Interface mutations in a minibinder against an actinomycete Immunity protein 30 domain-containing protein

An arginine projects from one helix of the target, an Immunity protein 30 domain-containing protein from Actinomycetes, and meets both helices of a 76-residue minibinder. The rest of the site combines acidic side chains, nonpolar patches and exposed loop backbone. All structures and outcomes described here come from computational prediction and assessment of the interface, and none is measured.

Target sequence: MLMGNTPKLEGPTKTTTADPVAEFLRTVRGVLTTAEETIGVEDLEEGLERALAILQRNPEARESFENEIISLIDSPREGVVELVSFVMYELRWTAIQEAVRERMRDPSGNVSNIRLYEAMLDAFSDSWHERDLYRRFA

Starting binder sequence: DKLLEEFILQLEIAILNEIEMALRYIDKYIKKHKDDDDDDDDLIEKIIDVIERAIENILKGIKLILVDYIDKLINQ

The arginine is target R115, which initially forms a salt bridge with binder E18. The binder's first helix supplies most of the interface, while its second lies against target residues that include V111, S112 and I114. Below, target residues are identified as such, and all others belong to the binder. Each candidate is made from, and compared with, the best design so far, called the reference.

(1) The Y25→R variant is predicted to bind far more tightly than the starting reference. On the first helix, tyrosine rests against target E130 and L133. Arginine keeps the leucine contact, forms salt bridges with target E130 and D132, and hydrogen-bonds to the backbone of target H129. Matching this acidic loop with a positive side chain probably accounts for the gain. This candidate becomes the reference.

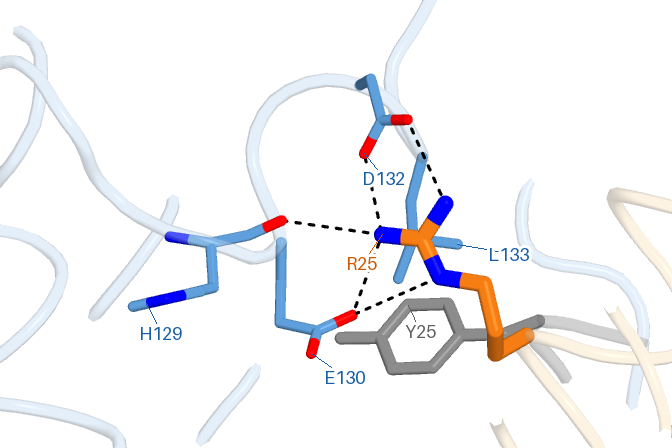
Y25→R, with the old side chain in gray, the new one in orange, and target H129, E130, D132 and L133 in blue. In every panel, a dashed line is a polar contact in that particular model; the text follows the consensus of the predictions, so the two can differ.

(2) Introduce E20→S, and the result is a predicted decline in binding. The first-helix glutamate sits near the like charges of target E78 and E82, whereas serine hydrogen-bonds to target E78. That exchange looks favorable, so the local contacts do not explain the decline, although R24 also loses its salt bridge to target E78. The mutation is dropped.

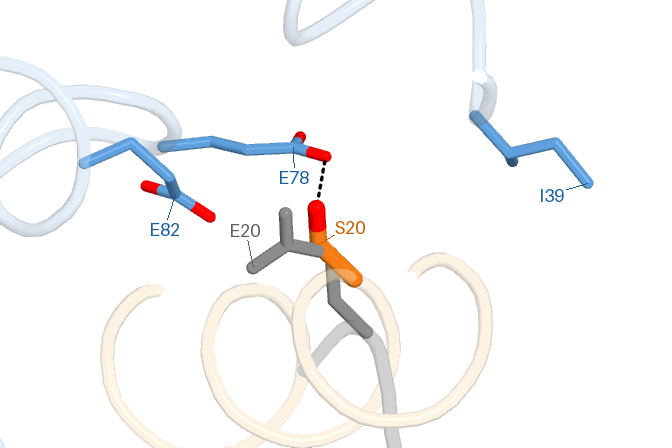
E20→S beside target I39, E78 and E82.

(3) Introducing E20→R and K28→F together is predicted to raise binding. Arginine replaces the repulsion at target E78 with a salt bridge. Two turns along the helix, phenylalanine gives up the lysine's hydrogen bond to the backbone of target L133 but still lies against that residue. Either charge pairing or a more nonpolar partner for the leucine could help, and their contributions cannot be separated. Both mutations enter the reference.

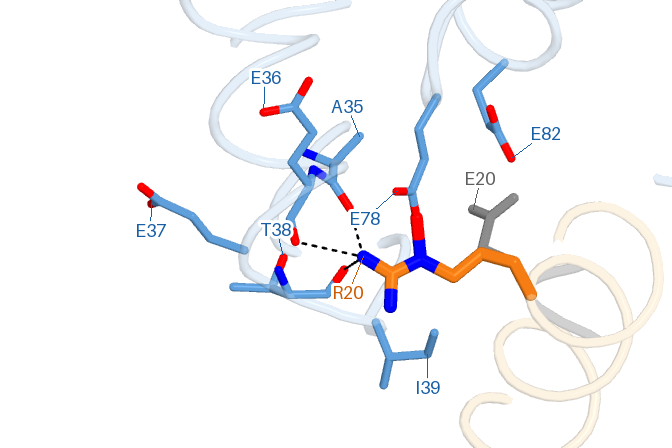
E20→R with target A35 through I39, E78 and E82.

(4) The I13→S variant is expected to bind about as tightly as the reference. Isoleucine, on the first helix, leans on target S112, which the smaller serine only grazes. This contact with a small polar residue appears to contribute little. I13 stays.

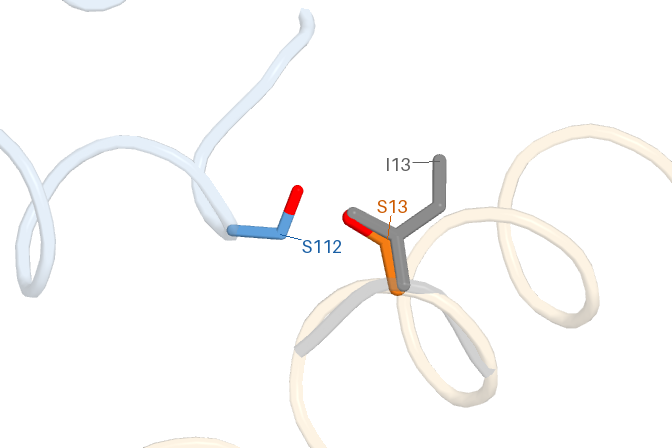
I13→S next to target S112.

(5) With L23→A, the outcome is no appreciable shift in computed binding. Both side chains reach target I39 from the first helix, suggesting that a methyl group suffices here. The reference keeps leucine.

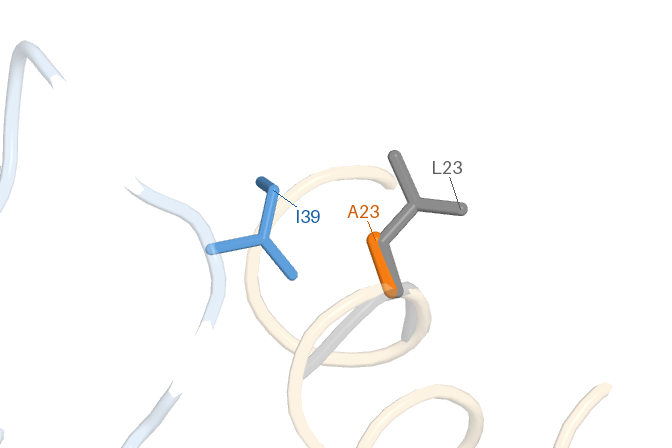
L23→A next to target I39.

(6) Introducing R20→L leaves predicted binding essentially intact. Leucine stays in contact with target E78 but cannot form the arginine's salt bridge. The bridge therefore seems dispensable. Given the poorer result with serine, what may matter here is a sizeable side chain without negative charge. R20 is retained.

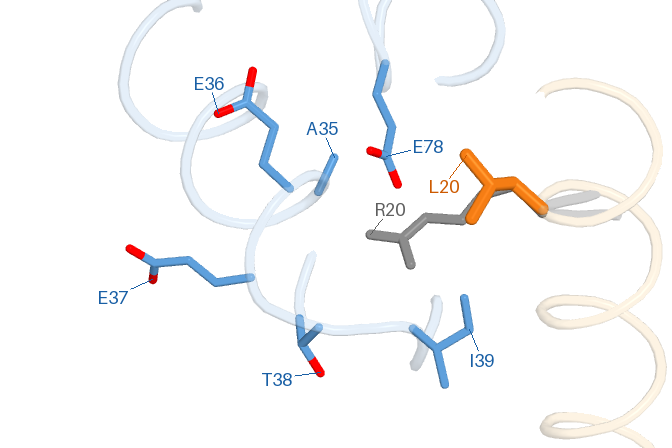
R20→L with target A35 through I39 and E78.

(7) The K72→Q variant binds about as tightly as the reference in the model. Near the end of the second helix, lysine only brushes target G109, and glutamine makes no lasting contact with the target. The position appears peripheral, and the mutation is not kept.

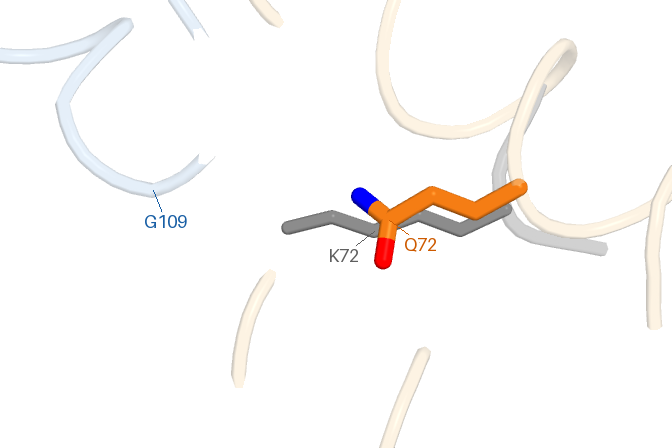
K72→Q near target G109.

(8) Introduce M21→F, and predicted binding improves. Methionine, on the first helix, makes only glancing contact with target R115 and L116. Phenylalanine settles against both and also reaches target V81. Its broad, rigid ring plausibly fills the space between the two nonpolar residues and the arginine better than a flexible chain does. This candidate becomes the reference.

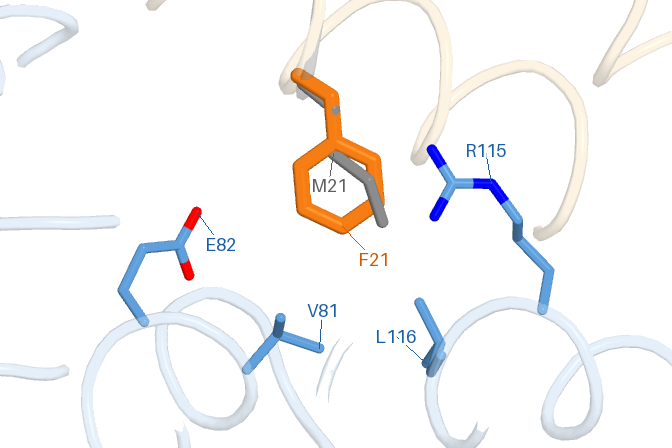
M21→F among target V81, E82, R115 and L116.

(9) Introducing N17→F and R24→L, both on the first helix, is predicted to lower binding sharply. R24 hydrogen-bonds to the backbone of target A35, T38 and I39 and forms salt bridges with target E78 and E82. Leucine loses these bonds and simply rests against target G40, V41 and E82. Meanwhile, where N17 touches target L116, F17 spreads across target V81, R115 and L116, and F21 loses contact with that valine and leucine. Competition between the rings, loss of the polar network, or both could be responsible. Neither mutation is kept.

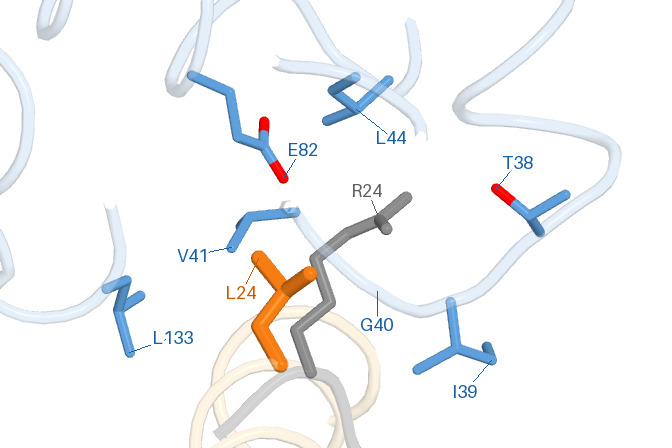
R24→L with target T38 through V41, L44, E82 and L133.

(10) Combining R20→K with N57→Y yields no real shift in predicted binding. Lysine preserves the salt bridge to target E78, touches target I39 and hydrogen-bonds to the backbone of target A35. On the second helix, tyrosine lies against target R115 as asparagine does. The added contacts bring no evident net benefit, and the reference stands.

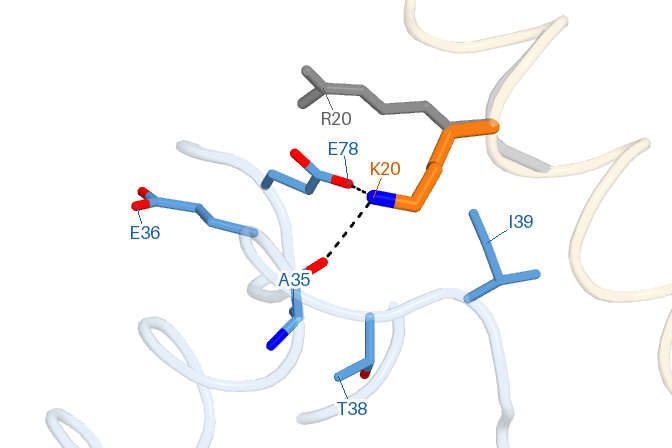
R20→K with target A35, E36, T38, I39 and E78.

(11) Introducing F21→Y and D68→P is expected to lower binding. Tyrosine still meets target V81 and L116 but loses the ring's contact with target R115. On the second helix, proline scarcely reaches target V111, against which aspartate rests, and proline also tends to disturb helices. Either mutation could contribute, and both are discarded.

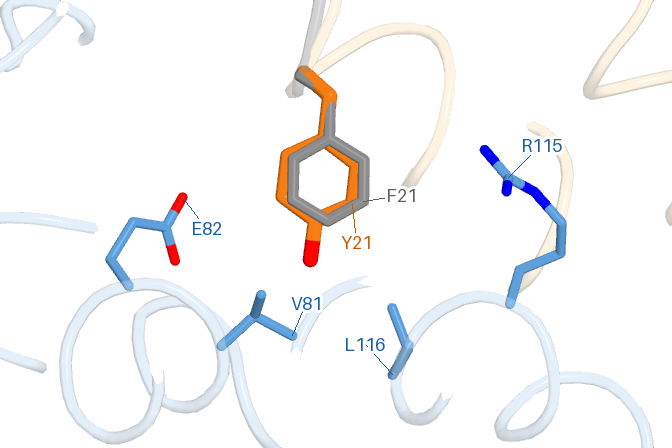
F21→Y among target V81, E82, R115 and L116.

(12) The D27→H variant is predicted to bind about as tightly as the reference. The first-helix aspartate touches target I39 and lies near the like charge of target E42. Histidine keeps the former contact, adds target G40 and hydrogen-bonds to the glutamate. The apparently better chemistry does not show in the outcome, and D27 remains.

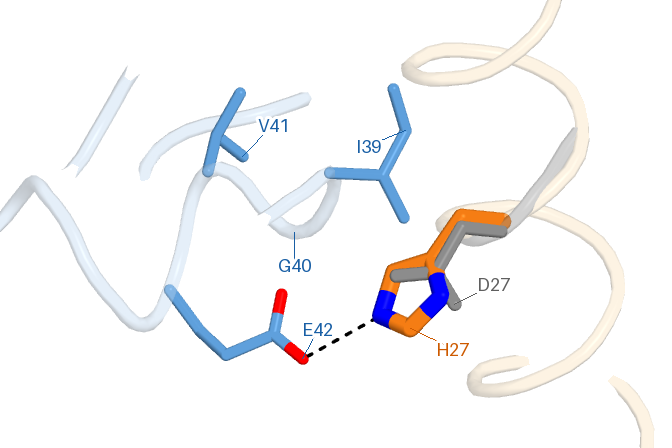
D27→H beside target I39, G40, V41 and E42.

(13) Introduce F21→Y alone, and computed binding declines. The ring again holds target V81 and L116 while losing target R115. The added hydroxyl may be hard to accommodate, or may shift the ring. Tyrosine is thus unfavorable even without the proline of candidate 11, and F21 stays.

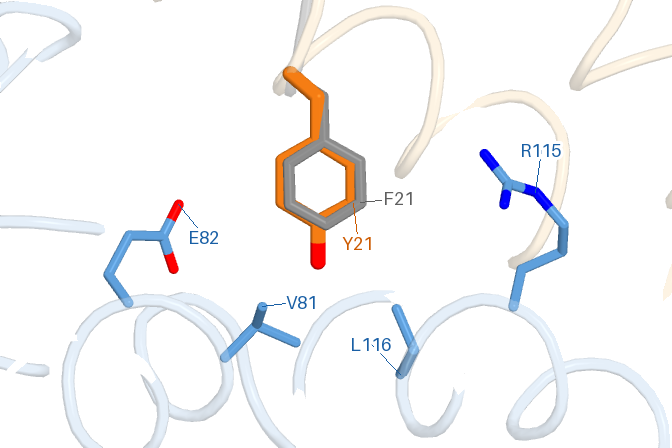
F21→Y with target V81, E82, R115 and L116.

(14) Introducing F28→Y leaves modelled binding much as it is. Both rings lie against target L133, and tyrosine adds a hydrogen bond to the backbone of target D132. A hydroxyl is tolerated here, though its new bond may only repay the cost of leaving water. The reference keeps F28.

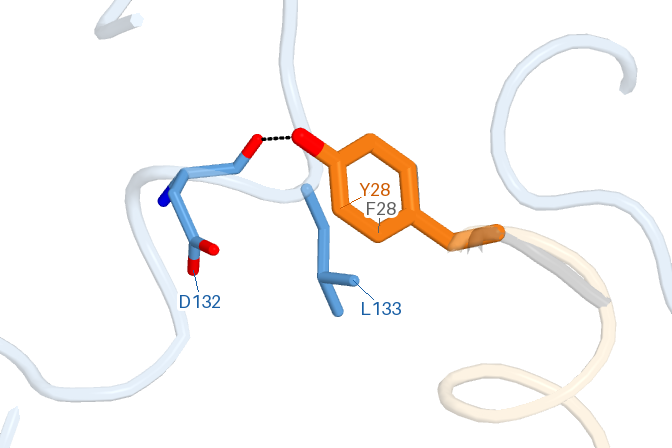
F28→Y beside target D132 and L133.

(15) The variant carrying L16→I and D27→H is expected to bind about as tightly as the reference. Neither leucine nor isoleucine at position 16 of the first helix engages the target consistently. Histidine again trades the repulsion at target E42 for a hydrogen bond and touches target I39 and G40. The result agrees with candidate 12, and neither mutation is carried forward.

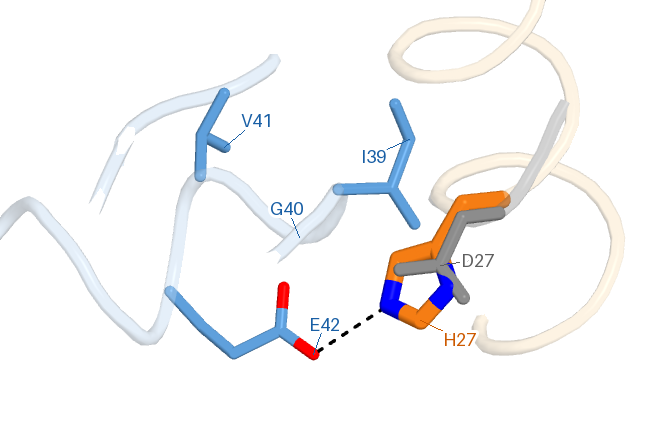
D27→H with target I39 through E42.

(16) With F21→L, the result is a drop in predicted binding. Leucine only skims target E82, R115 and L116 and misses target V81. Contacts gained elsewhere, including a salt bridge from K60 to target E118, do not compensate. Like methionine, leucine seems unable to cover this patch as phenylalanine does, and the reference is unchanged.

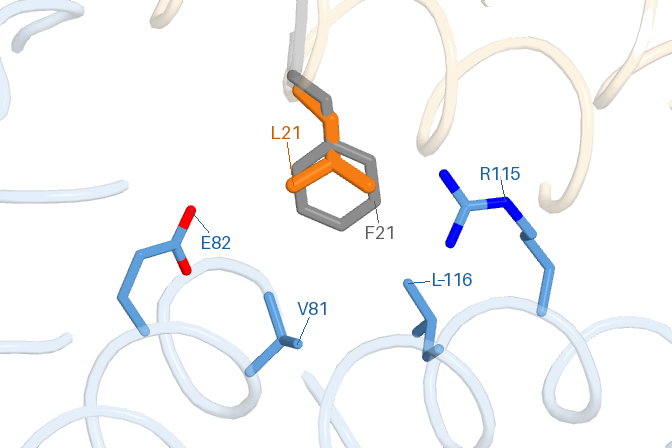
F21→L among target V81, E82, R115 and L116.

(17) Introducing R24→M is predicted to leave binding roughly intact. Methionine rests against target E82 and makes none of the arginine's backbone hydrogen bonds or salt bridges. R20 switches its salt bridge from target E78 to target E82, which may compensate in part. Loss of the R24 network alone is therefore an unlikely explanation for candidate 9. R24 is retained.

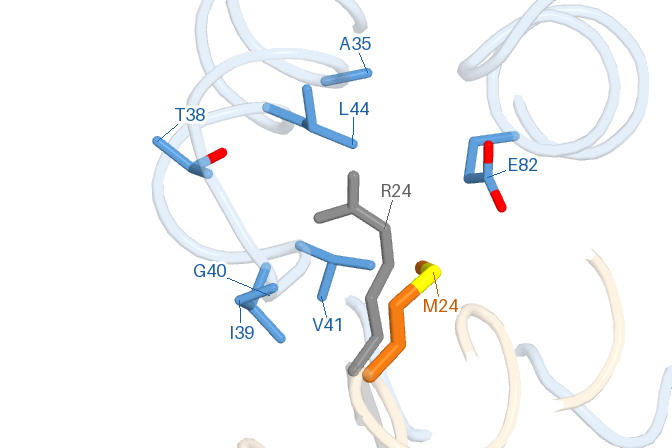
R24→M with target A35, T38 through V41, L44 and E82.

(18) The R24→K variant has about the same computed affinity as the reference. Lysine keeps a hydrogen bond to the backbone of target I39 and lies along target G40, V41 and E82, without the arginine's salt bridges. Together with methionine, this suggests that a long, flexible side chain is sufficient here. The mutation is not adopted.

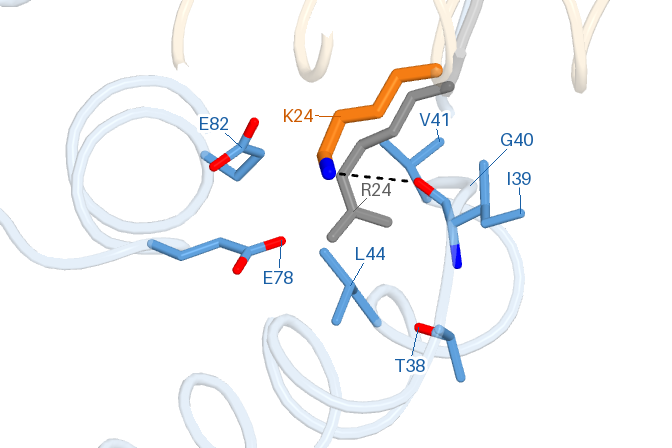
R24→K with target T38 through V41, L44, E78 and E82.

The best design overall is candidate 8, which carries E20→R, M21→F, Y25→R and K28→F. It is predicted to bind far more tightly than the starting binder, and its interface is modelled with confidence.

Final binder sequence: DKLLEEFILQLEIAILNEIRFALRRIDFYIKKHKDDDDDDDDLIEKIIDVIERAIENILKGIKLILVDYIDKLINQ

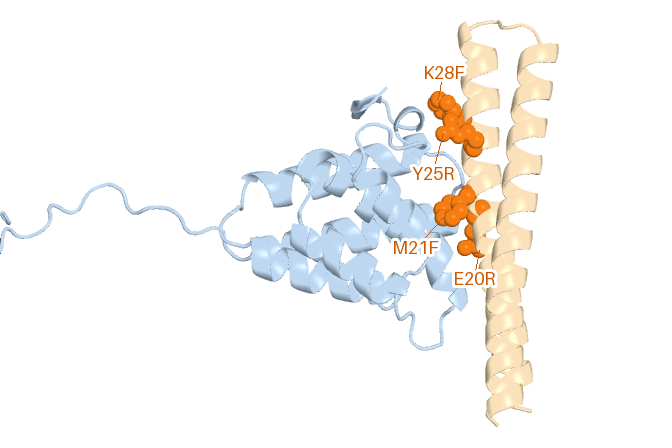
The final complex, with the target in pale blue, the binder in pale orange and the side chains that differ from the start as orange spheres.

The predictions favor an interface carried by the binder's first helix, with the clearest preferences at two positions. Position 25 benefits from arginine facing the acidic loop at target E130 and D132. Position 21 does best with phenylalanine against target V81, R115 and L116. A sizeable, non-acidic residue at 20 (arginine, lysine or leucine) and an aromatic ring at 28 against target L133 are favored in combination, although their separate shares are unknown. Position 24 accepts arginine, lysine or methionine, so its extensive polar bonding appears less important than it looks. The mutations tried at 13, 16, 23, 27, 57 and 72 make little predicted difference.

The predictions disfavor serine at 20, methionine, leucine or tyrosine at 21, and especially the pairing of phenylalanine at 17 with leucine at 24. Proline at 68 is suspect on general grounds but is not tested alone. Extra hydrogen bonds at 27 and 28 bring no predicted gain, and the first priorities are to match the charge of the acidic loop and fill the nonpolar patch beside target R115.